A tyrosine on a helix of the target, an AraC family transcriptional regulator from Bifidobacterium breve, is the landmark of this binding site. Beside it runs a strip of leucine, isoleucine and valine side chains, edged with charged residues.

The target sequence: MRMSGSGFDSTESTYYLASPNNEIDRTGNATHIAIERVVSYIAEHLDEDLSIDRLAAIACLSRFYFAKAFREIVGTSPNEYVTRLRVIRAKYLLSLTDLTVLQISKDCGYRSQSTFGAMFKRSIGVTPSEYRSQLIISNLSD

The starting design, a 72-residue minibinder: MSKKEKEKRKIRKMKKLFPKLVRQAFRLYNALVEKVEKEGPGDMTMEEAEKEILPEVLELLSDRMIEGGKGF

Modelled complex:
Amino acid sequence: MRMSGSGFDSTESTYYLASPNNEIDRTGNATHIAIERVVSYIAEHLDEDLSIDRLAAIACLSRFYFAKAFREIVGTSPNEYVTRLRVIRAKYLLSLTDLTVLQISKDCGYRSQSTFGAMFKRSIGVTPSEYRSQLIISNLSD
Amino acid sequence: MSKKEKEKRKIRKMKKLFPKLVRQAFRLYNALVEKVEKEGPGDMTMEEAEKEILPEVLELLSDRMIEGGKGF
């Protein structure tokens, strides 16, 4: 029997629509909330160790389940997401401050300037120093 | 104020602003994913459509950070 209750009281219909329409069930809602908490945590702690084990612990999920849930909800791996945000912070600091590349690498959570430089070049296509130089040249082109 | 103090202030303002903008960007990301899920991905697979959303949202975040920081 098809639920002829499509015309039932609005409370039952609203609850039904919330349950079956593309929304995550109760277990999935808790997972979604946990992943959003991690997304916010990453933004607040970019200069810290953000290993997958640490992030999974913050979410209160196993490492494997966390990695799968994070990719499904955020659209990329935890490590790739962290890297993308660190690149955004690095671009900001290179553009608007006189901090050295070493200081910027530390502010972006890298213990090695070499590792930071390699990450930045892979992401942006030029080294941090080249990126800053290109900004200076662009500002002088007028 | 010294140049060093001025630089520290810019960094502090960025660290305060950045998490707020990331939360806004993620809310936008979720809304765009939900819209694609409701309206369909058009000529792409759902995975292909969603793959394009995150980079666009993060680029907008990056642009907003830099433009906002020019006023610090």

Every structure and binding effect described here is computed rather than measured. The binder lays two helices against the target, with Phe18, Val22 and Phe26 on the first and Leu54, Leu58 and Met65 on the second. Each trial is compared with the working design, the best variant so far.

What happens with Phe18→Val and Met65→Phe? Computed binding goes down sharply, and neither is kept. The binder's Phe18 rests against the target's Leu46, Leu85 and Ile88, while Met65 leans on target Tyr92. Valine probably leaves that hydrophobic patch underfilled, but the variant cannot be placed reliably, and either substitution could be responsible.

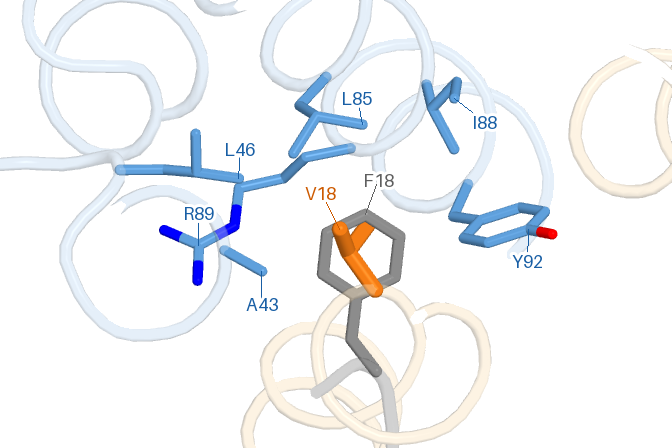
Binder Phe18→Val, old side chain gray and new orange, with target residues including Leu46, Leu85 and Ile88 in blue. Throughout, dashed lines are the polar contacts of just the one model drawn; the discussion ignores those that don't recur across predictions.

How do Phe26→Val and Ser62→Trp fare? They are expected to hurt badly and are dropped. Phe26 spans the target's Glu36, Val39 and Val74, and Ser62 touches target Ile88 while hydrogen-bonding to Lys91. No dependable complex emerges, though a gap at one position and crowding at the other are both plausible.

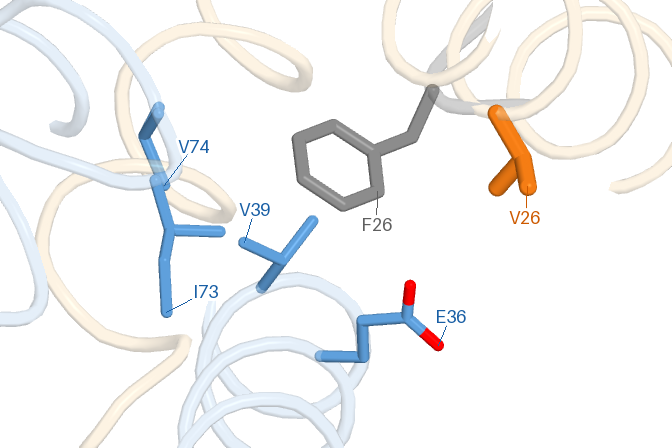
Phe26→Val laid onto the earlier pose, near target Glu36, Val39, Ile73 and Val74.

What if Phe26→Val comes with Leu54→Phe instead? Computed binding again goes far down, so the starting design stays. Leu54 normally meets the target's Thr76, and the variant's own contacts are uncertain. The shared valine makes the lost ring at position 26 a suspect, although neither trial isolates it.

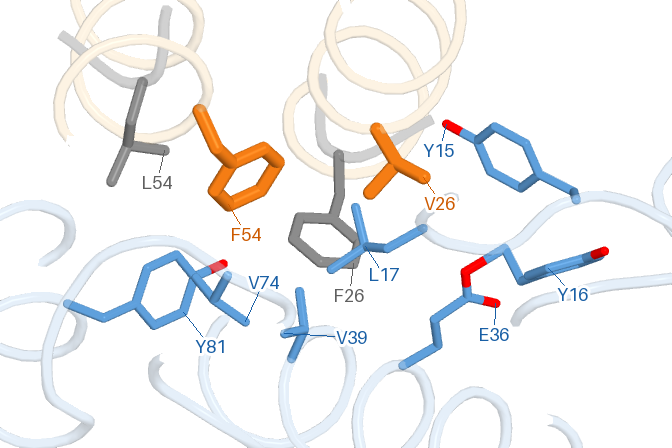
Phe26→Val and Leu54→Phe, with target residues including Glu36, Val39, Val74 and Tyr81.

What do Ile11→Trp and Phe18→Arg do on the first helix? They are expected to hurt a great deal and are set aside. Ile11 ordinarily sits against the target's Leu99. With no trustworthy pose to inspect, one reasonable guess is that arginine's charge is unwelcome among the nonpolar target residues around position 18.

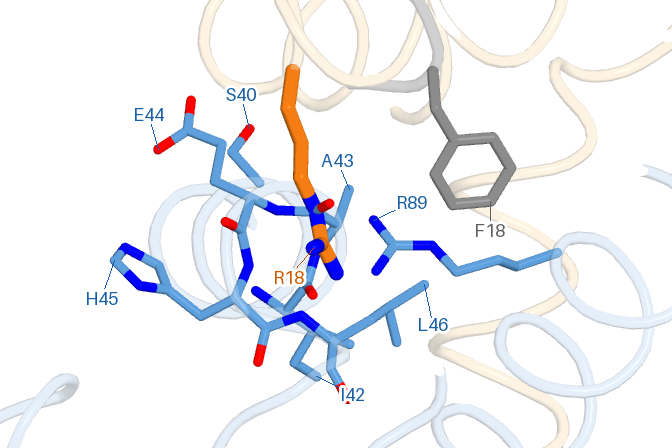
Phe18→Arg laid onto the earlier pose, with target residues including Ala43, Leu46 and Arg89.

Where do Glu7→Arg and Phe72→Leu lead? Computed binding holds about level, and the working design stands. Arg7 replaces a like-charge encounter with the target's Asp98 by a salt bridge, but gives up glutamate's hydrogen bonds to that loop's backbone. At the binder's tail, Leu72 lets go of target Tyr92. Gains and losses may simply cancel.

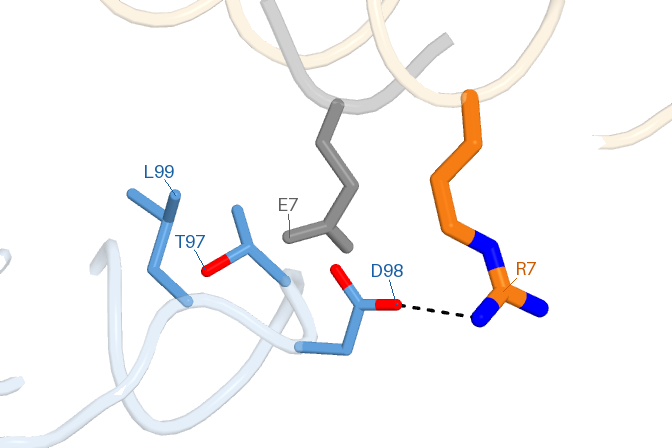
Glu7→Arg beside target Thr97, Asp98 and Leu99.

How about Met14→Leu with Pro19→Arg? Computed binding goes down steeply, and both are discarded. Leu14 keeps the target's Tyr92 but trades Arg89 for Leu96, while Arg19 meets target Ala43 and Glu44 as proline did. The binder also shifts, parting Phe18, Val22 and Phe26 from target Leu46, Leu85 and Val74 respectively, which may be the real cost.

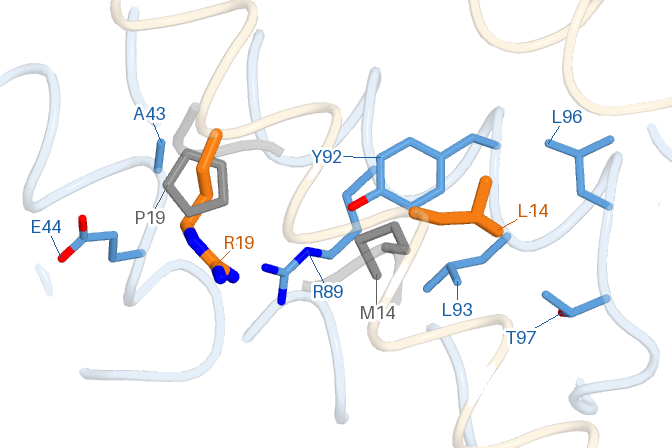
Met14→Leu and Pro19→Arg, with target residues including Ala43, Glu44, Tyr92 and Leu96.

What comes of Met14→Gln and Lys15→Arg? The pair is expected to hurt and is left behind. Gln14 adds a hydrogen bond to the target's Arg89, and Arg15 bridges to target Asp47 as well as Asp107, though it remains near Arg89's positive charge. Meanwhile, binder Leu61 and Phe72 lose target Ile88 and Tyr92. The added contacts apparently do not repay what is lost.

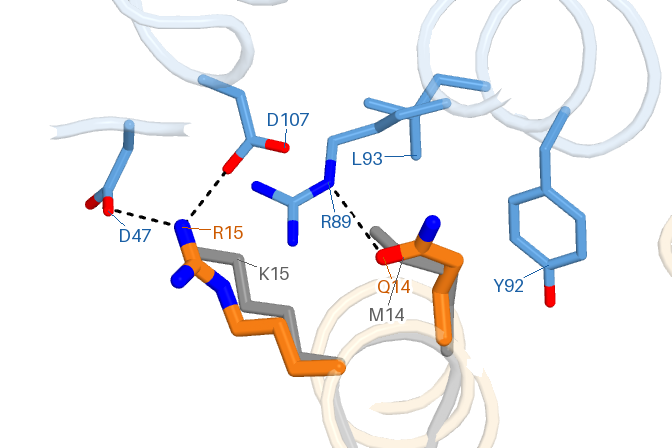
Met14→Gln and Lys15→Arg, with target residues including Asp47, Arg89 and Asp107.

What is the effect of Phe26→Tyr and Pro55→Asp? Computed binding goes up, and this becomes the working design. Proline only grazes the target's Arg84, whereas aspartate forms a salt bridge with it and may also relax the binder's second helix. Tyr26 keeps target Glu36 and Val39 but loses Val74. The salt bridge is an appealing explanation, but the two substitutions are not tested apart.

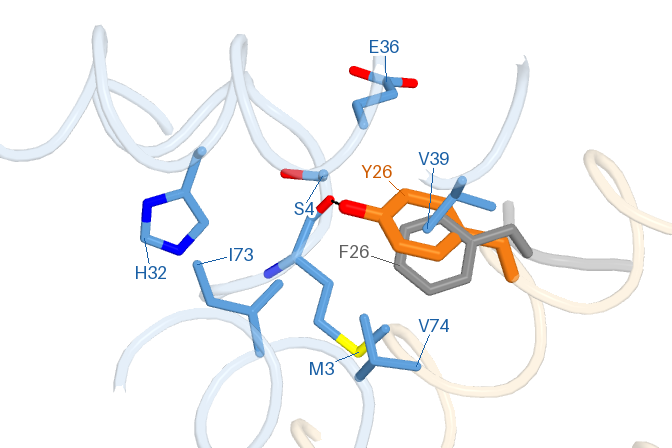
Phe26→Tyr, with target residues including His32, Glu36, Val39 and Val74.

How does the design respond to Lys10→Ile and Leu58→Asp? Computed binding goes down heavily, so neither stays. Lys10 hydrogen-bonds to the backbone of target Leu96, which an isoleucine side chain cannot do, and Leu58 lies along target Arg84. An acid might seem to suit that arginine, but the spot may need nonpolar bulk. The modelled complex is too uncertain to tell.

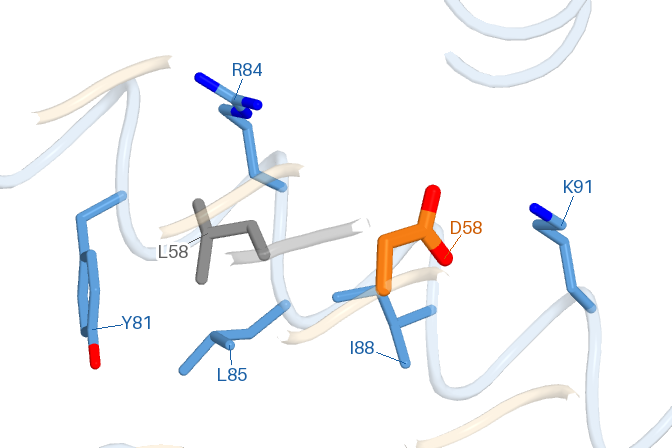
Leu58→Asp laid onto the earlier pose, with target residues including Tyr81, Arg84 and Ile88.

What follows from Phe18→Gly and Tyr26→Val? They are expected to hurt severely and are not adopted. Both rings disappear, one from the target's Leu46, Leu85 and Ile88 patch and one from its Glu36 and Val39, and no convincing pose remains. Lost packing is the likely cause, and glycine may loosen the helix too.

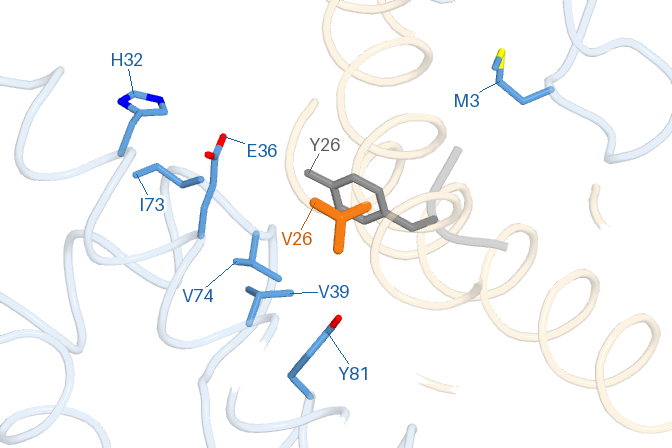
Tyr26→Val, with target residues including Glu36, Val39 and Ile73.

What about Tyr26→Phe together with Gly69→Ala? These are expected to help, and both enter the working design. The restored phenylalanine retains the target's Glu36 and Val39 and adds Ile73. Alanine's methyl group settles against target Tyr92 and Leu96, which glycine hardly reaches. Either bit of nonpolar contact could account for the gain.

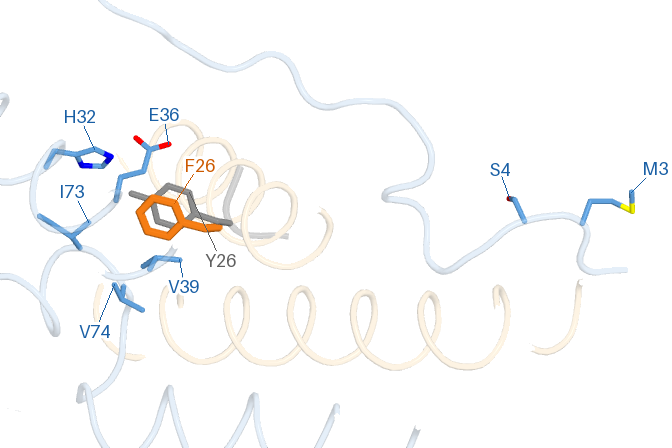
Tyr26→Phe, with target residues including Glu36, Val39, Ile73 and Val74.

How do Tyr29→Ile and Glu56→Ile play out? Computed binding goes down a long way, and the pair is rejected. Tyr29 covers the target's Val74 and Gly75, but isoleucine finds no lasting contact, and the binder moves. Position 56 has no stable target contact in either form, so any effect there is probably indirect.

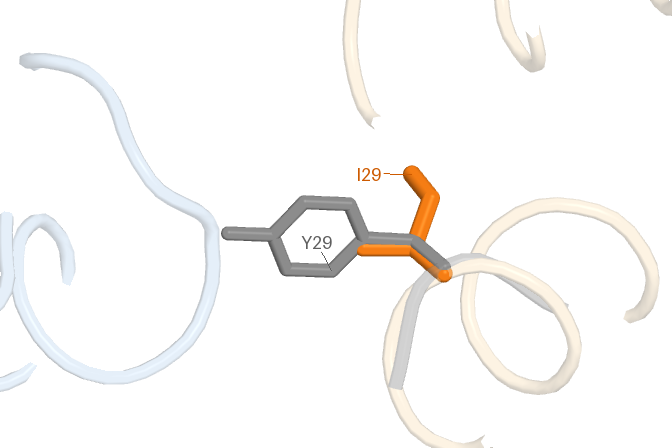
Tyr29→Ile, with the old binder laid onto the new pose and no target residue close enough to draw.

What do Ala25→Ser and Gly68→Glu bring? Computed binding goes up, and both are carried forward. Neither position holds onto the target before or after, so direct contacts do not explain this. The pose adjusts, bringing Met14 onto target Leu96 and Thr97 and Phe18 onto target Tyr92, while Ala69 leaves Leu96. Replacing a glycine might also steady the second helix.

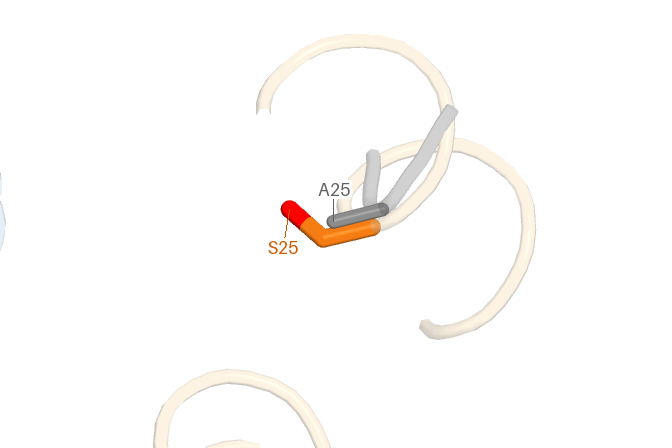
Ala25→Ser, with no target residue near enough to draw.

What happens when Phe18→Tyr joins Asn30→Tyr? Computed binding is essentially unchanged, and neither is retained. Tyr18 preserves the ring's contacts with target Leu46, Ile88 and Tyr92, reaches Arg89 and hydrogen-bonds to the backbone of Leu85. Tyr30 touches target Ile73 in addition to His32. Position 18 seems to accept either aromatic ring.

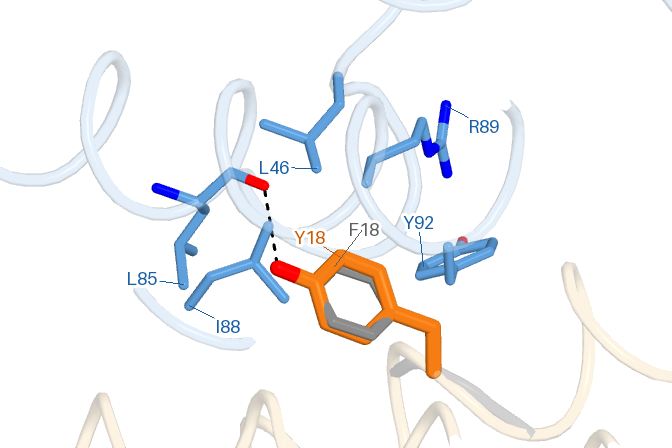
Phe18→Tyr, with the old binder laid onto the new pose, near target Leu46, Leu85, Ile88, Arg89 and Tyr92.

How do Ile11→His and Glu59→Gln compare? They are expected to make little difference, so the working design remains. His11 keeps the target's Leu99 and gains a hydrogen bond to its Asp107. Position 59 still only brushes target Lys91, and binder Ser62 loses its hydrogen bond to that lysine, perhaps offsetting the new one.

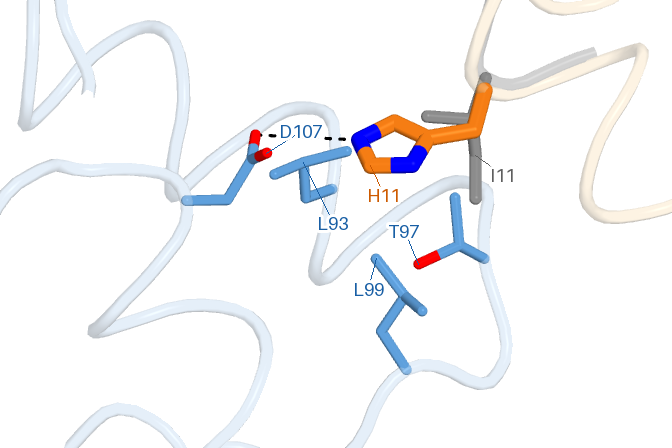
Ile11→His beside target Leu93, Thr97, Leu99 and Asp107.

What results from Pro19→Met and Tyr29→Gln? Computed binding stays about where it was, and the pair is passed over. Met19 takes proline's place against the target's Ala43 and Glu44. Gln29 exchanges ring packing for a hydrogen bond to the backbone of target Val74, suggesting a way to stay engaged that isoleucine lacks.

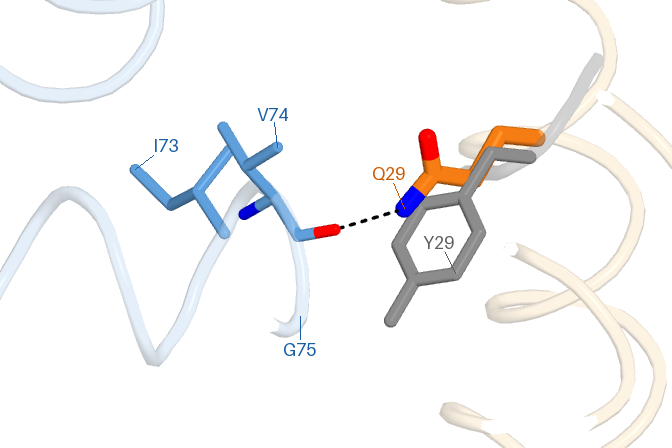
Tyr29→Gln beside target Ile73, Val74 and Gly75.

Where do Ile11→Tyr and Ile66→Met take the design? Computed binding goes down, and neither is kept. Tyr11 holds target Leu99 and adds a hydrogen bond to Asp107, while Met66 extends from target Tyr92 to Ser95 and Leu96. However, Met14 slips off target Leu96 and Thr97, and Phe18 off Tyr92, so the local gains may disturb the wider fit.

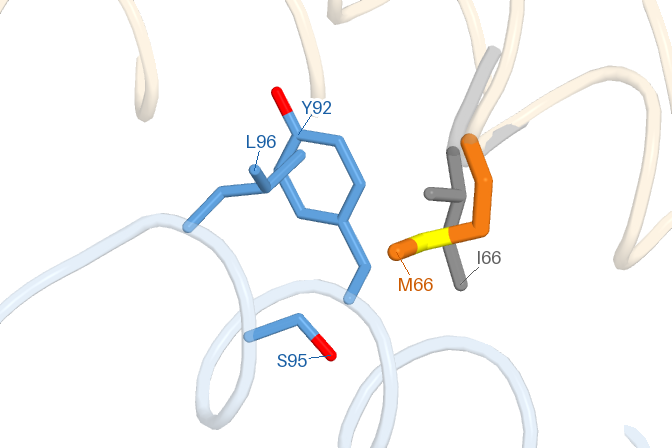
Ile66→Met beside target Tyr92, Ser95 and Leu96.

The best design overall carries Ala25→Ser, Pro55→Asp, Gly68→Glu and Gly69→Ala. Its computed binding is far above that of the start, and its interface is predicted with confidence.

Its sequence: MSKKEKEKRKIRKMKKLFPKLVRQSFRLYNALVEKVEKEGPGDMTMEEAEKEILDEVLELLSDRMIEEAKGF

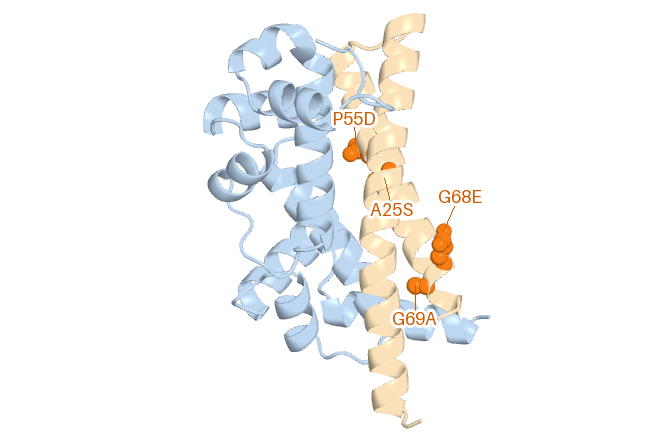
The whole final complex, with the target pale blue, the binder pale orange and side chains that differ from the start as orange spheres.

Against this target, the predictions favor two aromatic anchors on the binder's first helix: position 18 against the target's Leu46, Ile88 and Tyr92, and position 26 against its Val39 and Ile73. Phenylalanine serves at both, and tyrosine appears tolerated. They also favor methionine at 14 and a side chain at 29, such as tyrosine or glutamine, that can engage target Val74.

On the second helix, the preferred designs present Asp55 and Leu58 to the target's Arg84, Leu61 and Ser62 to its Ile88, and the nonpolar Met65 and Ile66 to its Tyr92. They also replace the glycines at 68 and 69.

Because the substitutions come in pairs, these preferences remain inferences. The predictions argue against small or charged residues at the aromatic anchors and counsel caution with aspartate at 58 or isoleucine at 29. Extra hydrogen bonds at the rim are not expected to help when hydrophobic packing is given up in exchange.